# Designing a minibinder for a deazaflavin-dependent oxidoreductase

The target is a deazaflavin-dependent oxidoreductase of the nitroreductase family, from Actinomycetota.

Target sequence: MPPWAVGTVQGVDDRLVTRLAATRTIEITTIGRRSGQSVRIEIWWFHFENRFIITGTPGRRGWLANLRAEPRMTVHALGQDLPASARLVTDRAFRRRFFTQPNAEVGWYLSQSSLDELVDTAPMIEALLTT

Starting binder: QRRLIQLLIQMLRQFEEQMERMRRRHAQRRARRRARRRLAGSSSADGDDDDDDYEDDDEQYYAEMSFFMRQYQQMQQLLRLLMANQ

Folding the sequences together gives this model.
């Protein structure tokens, strides 16, 4: 990174990222695909390979449907409201590494579905913090 | 010994209280969702699975409750072993 770019890139401070990476249960606000109204839920997120990942077991998920229609979202964590954008995570190699990481909460997903099913069909997005 | 057993009993009570709070919070979120649907007067009336959707809260609740239940059961087993060896 060129020296003049240090501290000028739009994004979240590294100290905040470190604190956020230590959180698990957060809230997110999405825009309802049918109503256009804000929908706020509790959900786990995971900091893994320098990405913030939101996932679930296979099946229909309202949060995924909303984010596919409108990828802008808000992450509520550490008493802050952080604007973000969702990006689908479709790379099977990354998805397999994620679900095989040594993490007890990730183990819950494996208790509900096979690894192959999670890799193939689990909803998964990256939350890209935009401030 | 006896002090450890008493601490485990206290920790089990704390886990029970936390799980009960989680159940109540989950029930309250579901009740608020149903109330909002009724007040909005929308065609997404009772049982519409395509709503903007509160199923998401159910999965998170089941994930967290499963995690607490497993820990609670492990602590119960430890307590039973300690009491059997007195």
């Amino acid at each position: 990174m060129p020296p003049w770019a240090v501290g000028t890139v739009q994004g979240v401070d590294d100290r905040l990222v470190t604190r956020l990476a230590a959180t698990r249960t957060i809230e997110i606000t999405t825009i309802g695909r049918r109503s256009g109204q804000s929908v706020r839920i509790e959900i786990w997120w995971f900091h893994f390979e320098n990405r913030f990942i939101i996932t679930g077991t296979p099946g229909r998920r309202g949060w995924l449907a909303n984010l596919r229609a409108e990828p802008r979202m808000t992450v509520h964590a550490l008493g802050q409201d952080l604007p973000a954008s969702a990006r689908l995570v479709t790379d099977r190699a990354f998805r397999r590494r994620f679900f095989t990481q040594p993490n007890a909460e990730v183990g819950w997903y494996l208790s509900q579905s096979s690894l192959d099913e999670l890799v193939d069909t689990a909803p998964m997005i990256e939350a890209l913090l935009t401030t | 010994q006896r002090r450890l057993i008493q601490l485990l009993i206290q920790m089990l009570r704390q886990f029970e209280e936390q799980m009960e709070r989680m159940r109540r919070r989950h029930a309250q979120r579901r009740a608020r969702r149903r109330a909002r649907r009724r007040l909005a007067g929308s065609s997404s009336a009772d049982g519409d699975d395509d709503d903007d959707d509160y199923e998401d809260d159910d999965e998170q609740y089941y994930a967290e409750m499963s995690f607490f239940m497993r820990q609670y059961q492990q602590m119960q087993q430890l307590l039973r072993l300690l009491m059997a060896n007195q």

All structures here are computed, and each verdict on binding is a prediction rather than a measurement.

## The second helix against the target's strand and loops

What does Q60Y do to the starting design, our first incumbent?

Result: It is predicted to be tolerated, and the incumbent stays. Binder Gln60 lies against the target strand from Glu42 to Trp44, hydrogen-bonding to Trp44's backbone. Tyrosine gives up Trp44 but bonds to Glu42 as the binder shifts, apparently an even trade.

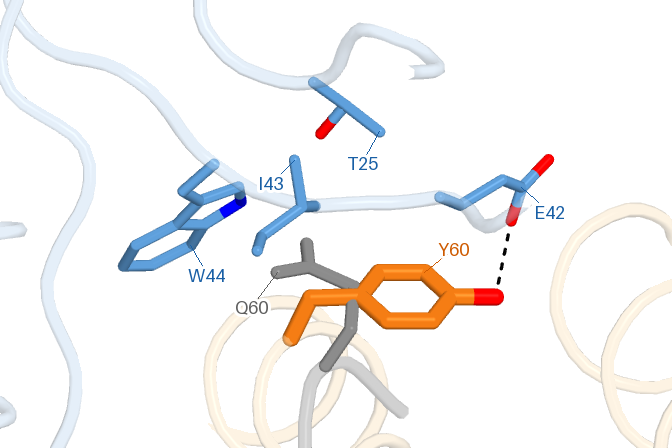
Q60Y beside target Glu42, Ile43 and Trp44, with the old side chain gray, the new one orange and target residues blue. Here and below, any dashes link polar atoms that lie close in one sampled model; the text goes by what most predictions agree on, which may be fewer bonds.

How does D50E/E59Y/E64D fare?

Result: The prediction is that it is damaging. In the incumbent, binder Asp50 touches target Arg34, Glu59 bonds to target Thr57 and Arg61, and Glu64 to target Thr25 and Trp44. The variant cannot be placed reliably, and blame cannot be divided.

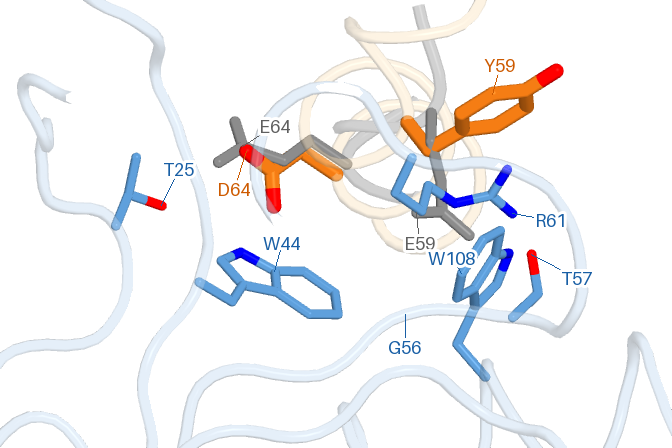
E59Y/E64D overlaid on the incumbent's pose, near target Thr25, Trp44, Thr57 and Arg61.

What happens with A63E?

Result: This substitution is predicted to be damaging. Binder Ala63 nestles against target Trp44 and Trp108, while the variant has no dependable binding mode. Burying a charge beside these rings probably costs too much lost hydration.

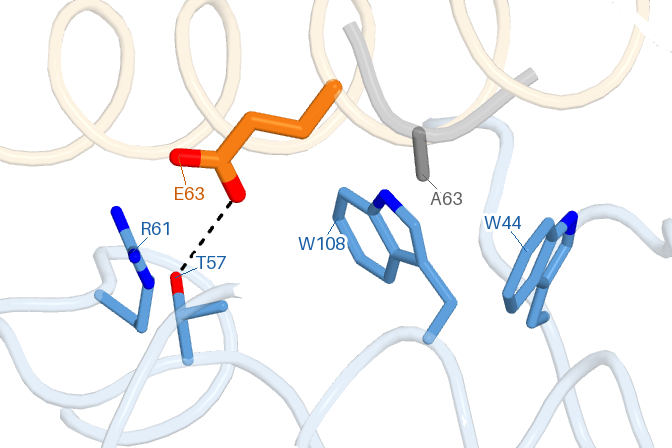
A63E near target Trp44, Thr57, Arg61 and Trp108.

What about D50Q/D52Q/D56M/Y62W?

Result: The combination is expected to be damaging, and its placement is uncertain. Binder Asp50 and Asp52 meet the target's Arg33–Ser35 loop, Asp56 bonds to the backbone of target Gly62 and Trp63, and Tyr62 grazes target Trp108. Removing acids near target arginines and backbone NH groups may be the cost, though none is tested alone.

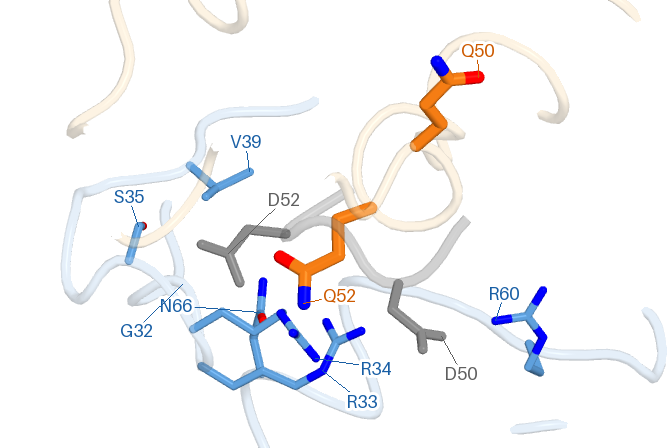
D50Q/D52Q overlaid on the incumbent's pose, near target Arg33, Arg34 and Ser35.

Where does E20G/E59H/Q60N lead?

Result: It is predicted to be damaging. Binder Glu20, in the first helix, has no lasting target contact, whereas Glu59 and Gln60 hydrogen-bond to the target. Without a trustworthy model of the variant, the cause stays open.

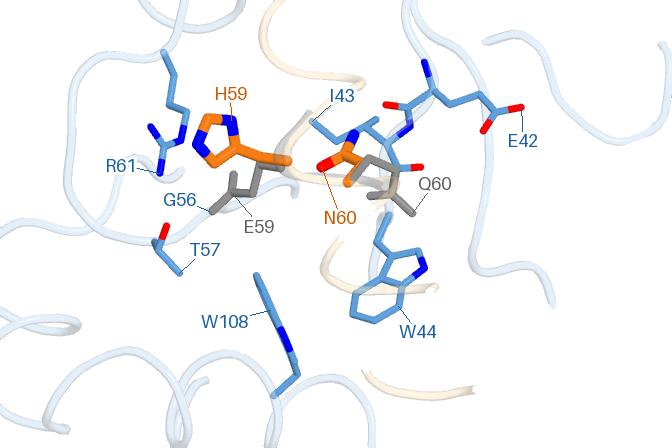
E59H/Q60N overlaid on the incumbent's pose, near target Glu42, Trp44, Thr57 and Arg61.

And E59N by itself?

Result: The computed effect is damaging, with no reliable docking. Binder Glu59 pairs with target Arg61, bonds to Thr57 and touches Gly56 and Trp108. Asparagine may be too short to keep these contacts and too small to offer a substitute.

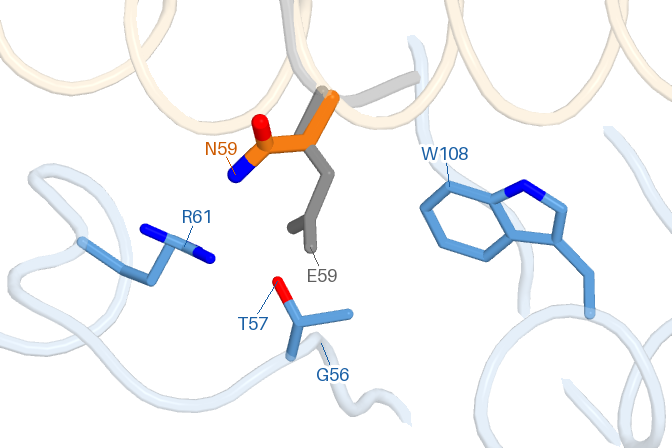
E59N overlaid on the incumbent's pose, near target Gly56, Thr57, Arg61 and Trp108.

## Both helices around target Glu42 and Trp108

What follows from R25A/E59L/Y62M/S66T?

Result: Together they are predicted to be damaging. Alanine cannot keep binder Arg25's salt bridge to target Glu42, nor leucine Glu59's to target Arg61. Binder Tyr62 and Ser66 adjoin target Trp108, the serine through a hydrogen bond. Lost charge pairing is plausible, but the variant's position is unresolved.

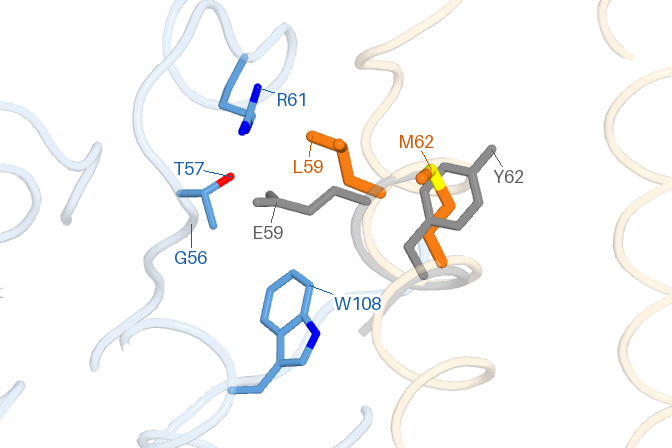
E59L/Y62M overlaid on the incumbent's pose, near target Thr57, Arg61 and Trp108.

How does the interface take R29E/Q60E/F67Q?

Result: Damaging is the prediction, and no convincing complex emerges. Binder Arg29 and Gln60 both meet target Glu42, so acids there could repel it. Binder Phe67 also loses the ring that rests on target Ala104. Any of these could contribute.

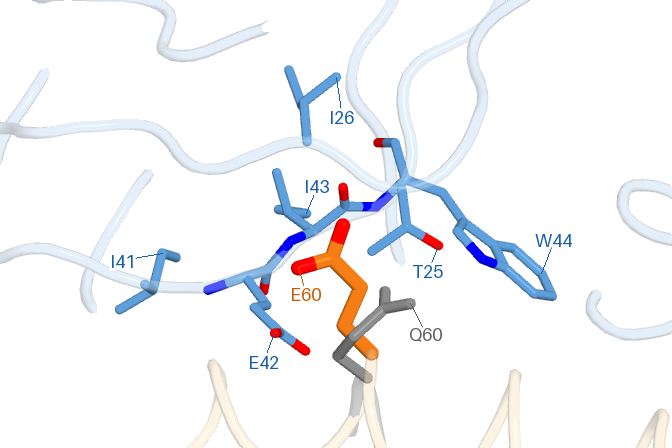
Q60E overlaid on the incumbent's pose, near target Glu42, Ile43 and Trp44.

What does E59H do alone?

Result: It is predicted to be advantageous and gives a new incumbent. Binder His59 rests against target Arg61, giving up glutamate's salt bridge and its bonds to Thr57. The binder shifts: its Asp57 reaches the backbone of target Glu42, and its Arg29 switches salt bridges from target Glu42 to Glu27. A compact polar ring may suit Arg61's flat guanidinium group, though the gain could lie in the repositioning. The earlier setback with E20G/E59H/Q60N therefore seems to depend on the accompanying substitutions.

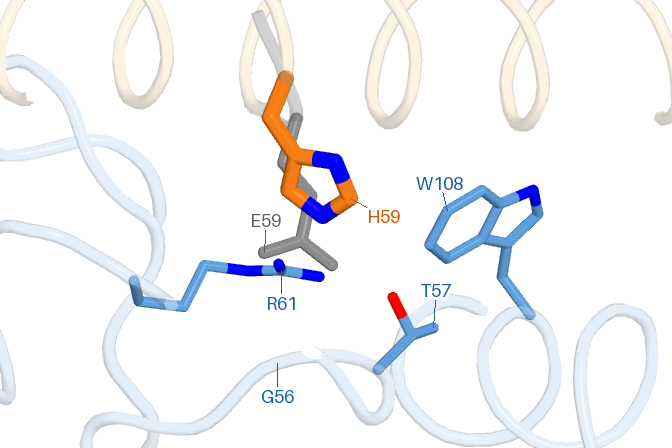
E59H near target Gly56, Thr57, Arg61 and Trp108.

With His59 in place, what does E64Y bring?

Result: The substitution is predicted to be tolerated and is not kept. Binder Glu64 hydrogen-bonds to target Thr25 and Trp44; tyrosine instead lies against Ile43 and Trp44 and bonds to the latter's backbone. The binder moves and its His59 leaves target Arg61, so gains and losses may cancel.

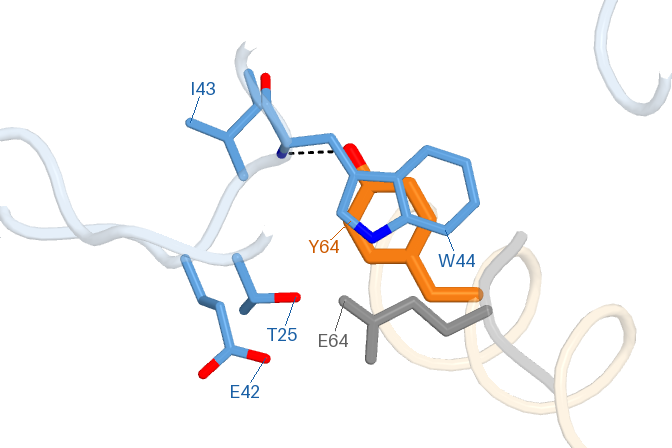
E64Y near target Thr25, Glu42, Ile43 and Trp44.

What is the effect of R29L?

Result: It is predicted to be severely damaging, leaving no credible binding mode. Binder Arg29, in the first helix, forms a salt bridge with target Glu27 and touches Glu42. This acidic patch probably favors a long, positive side chain over a hydrophobic one.

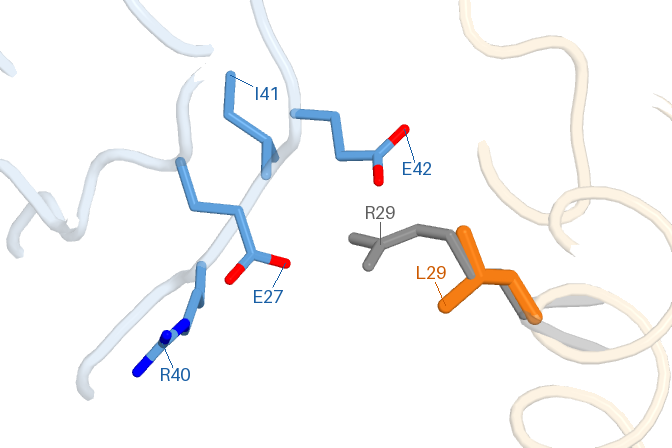
R29L overlaid on the incumbent's pose, near target Glu27 and Glu42.

How does R21G/Q60N/E64Y/R70H compare?

Result: The set is predicted to be advantageous and becomes the incumbent. Binder Asn60 bonds to target Glu42's backbone, while Tyr64 takes over glutamine's former contacts with target Ile43 and Trp44. Binder position 21 stays free of steady contacts, and His70 loses arginine's bond to target Ser111. In the shifted complex, binder Arg29 again pairs with target Glu42. Since E64Y alone is neutral, the shorter Asn60 may complement it, but this is not isolated.

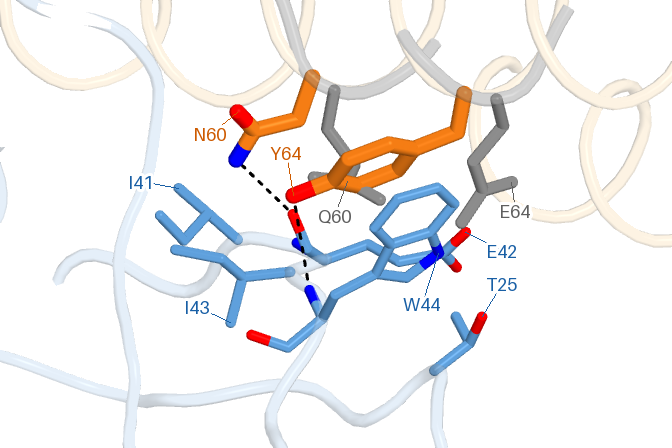
Q60N/E64Y near target Glu42, Ile43 and Trp44.

## The aromatic patch and its surroundings

What happens on making F67H?

Result: The prediction is a strongly damaging change, with no secure placement. Binder Phe67 sits among target Trp44, Ala104, Glu105 and Trp108. Histidine's smaller, more polar ring probably fits this largely hydrophobic site poorly.

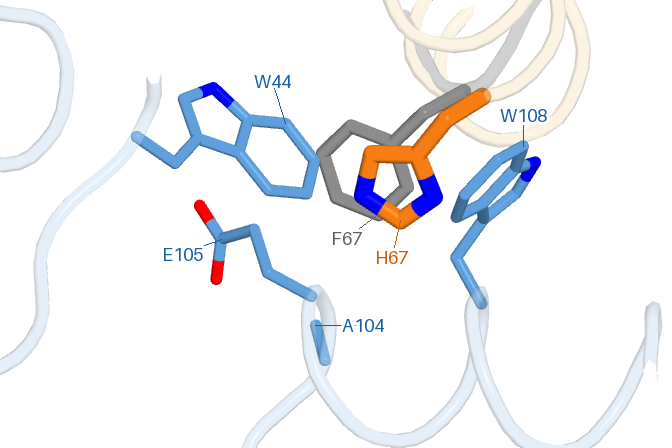
F67H overlaid on the incumbent's pose, near target Trp44, Ala104, Glu105 and Trp108.

What comes of D53Q/A63F/S66G?

Result: Predicted to be advantageous, it replaces the incumbent. Where binder Ala63 touches only target Trp108, phenylalanine also reaches Thr57, Tyr109 and Gln112. Binder Gln53 still touches target Val39 and trades a hydrogen bond to Asn66 for one to Arg40's backbone. Binder Gly66, like the serine, only brushes target Trp108. The binder shifts, its Asp49 gripping the backbone of target Arg34 and Ser35 while its Arg29 leaves target Glu27. Phe63's broader packing is an appealing explanation, but the credit belongs to the set.

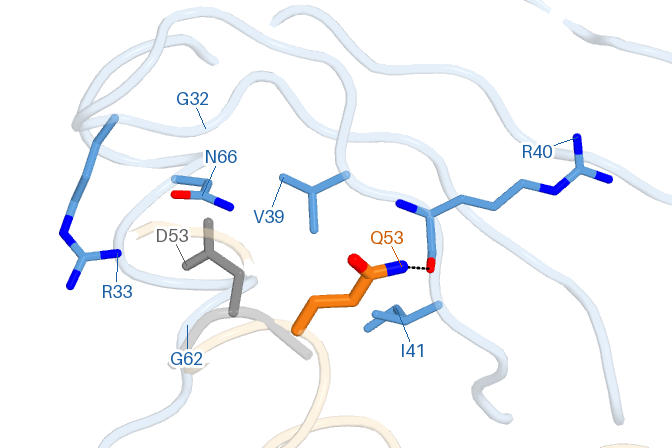
D53Q near target Val39, Arg40 and Asn66.

What does D52S/D57E/F67M do?

Result: It is expected to be damaging. Serine loses binder Asp52's salt bridges to target Arg33 and Arg34. Glutamate still touches target Ile41 but lacks binder Asp57's bond to the backbone of target Glu42. Methionine keeps most of binder Phe67's neighbors but misses target Ala104. Each loss could matter.

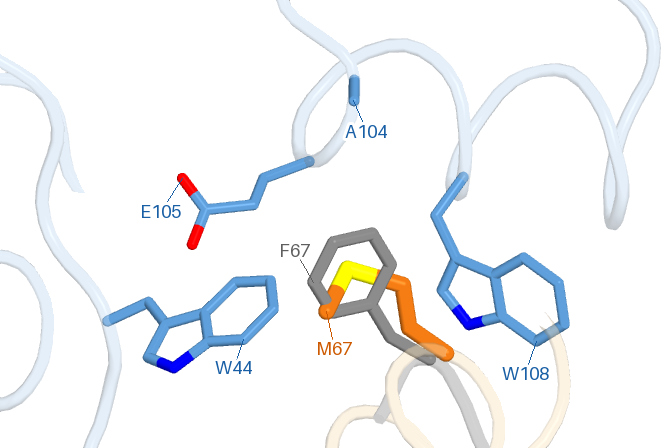
F67M near target Trp44, Ala104, Glu105 and Trp108.

What difference does A40R make?

Result: It is predicted to be tolerated, and the incumbent stands. Neither alanine nor arginine at this first-helix position of the binder makes a steady target contact, which probably explains the indifference.

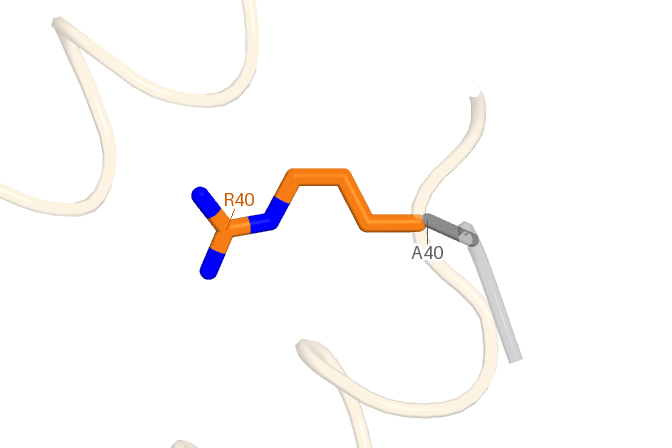
A40R, with no target residue close enough to draw.

## What the target wants

The best design carries R21G/D53Q/E59H/Q60N/A63F/E64Y/S66G/R70H. Its interface is modelled with confidence, and it is predicted to bind far better than the start.

Final binder: QRRLIQLLIQMLRQFEEQMEGMRRRHAQRRARRRARRRLAGSSSADGDDDDDQYEDDDHNYYFYMGFFMHQYQQMQQLLRLLMANQ

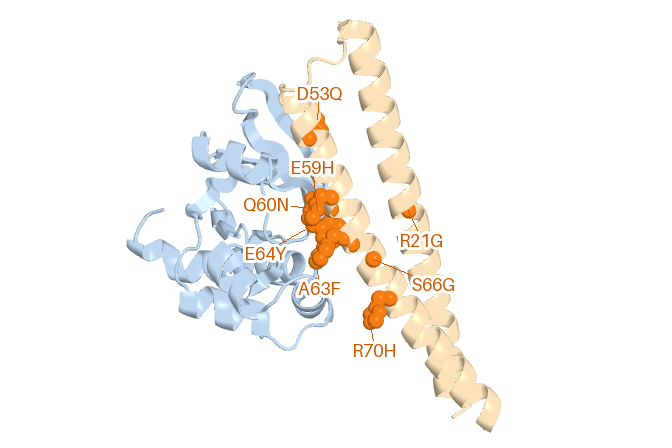
The final complex, with the target pale blue, the binder pale orange and side chains that differ from the start as orange spheres.

The predictions favor a binder whose second helix runs from acidic to aromatic. Its Asp49 and Asp52 hold the target's Arg33–Ser35 loop, and Asp56 meets the backbone of target Gly62 and Trp63. Polar binder residues Gln53, Asp57 and Asn60 hydrogen-bond to the target strand's backbone, while His59 lies against target Arg61. Binder Phe63, Tyr64 and Phe67 then cover the patch around target Trp44 and Trp108. From the first helix, binder Arg25 and Arg29 pair with target Glu42.

Single substitutions give the firmest guidance. In the binder, the predictions favor histidine at 59, arginine at 29 and phenylalanine at 67, and disfavor asparagine at 59, leucine at 29, histidine at 67 and glutamate at 63. Support for Gln53, Asn60, Phe63 and Tyr64, and against stripping the acids that face the target's arginine loop, rests on combinations and is less certain.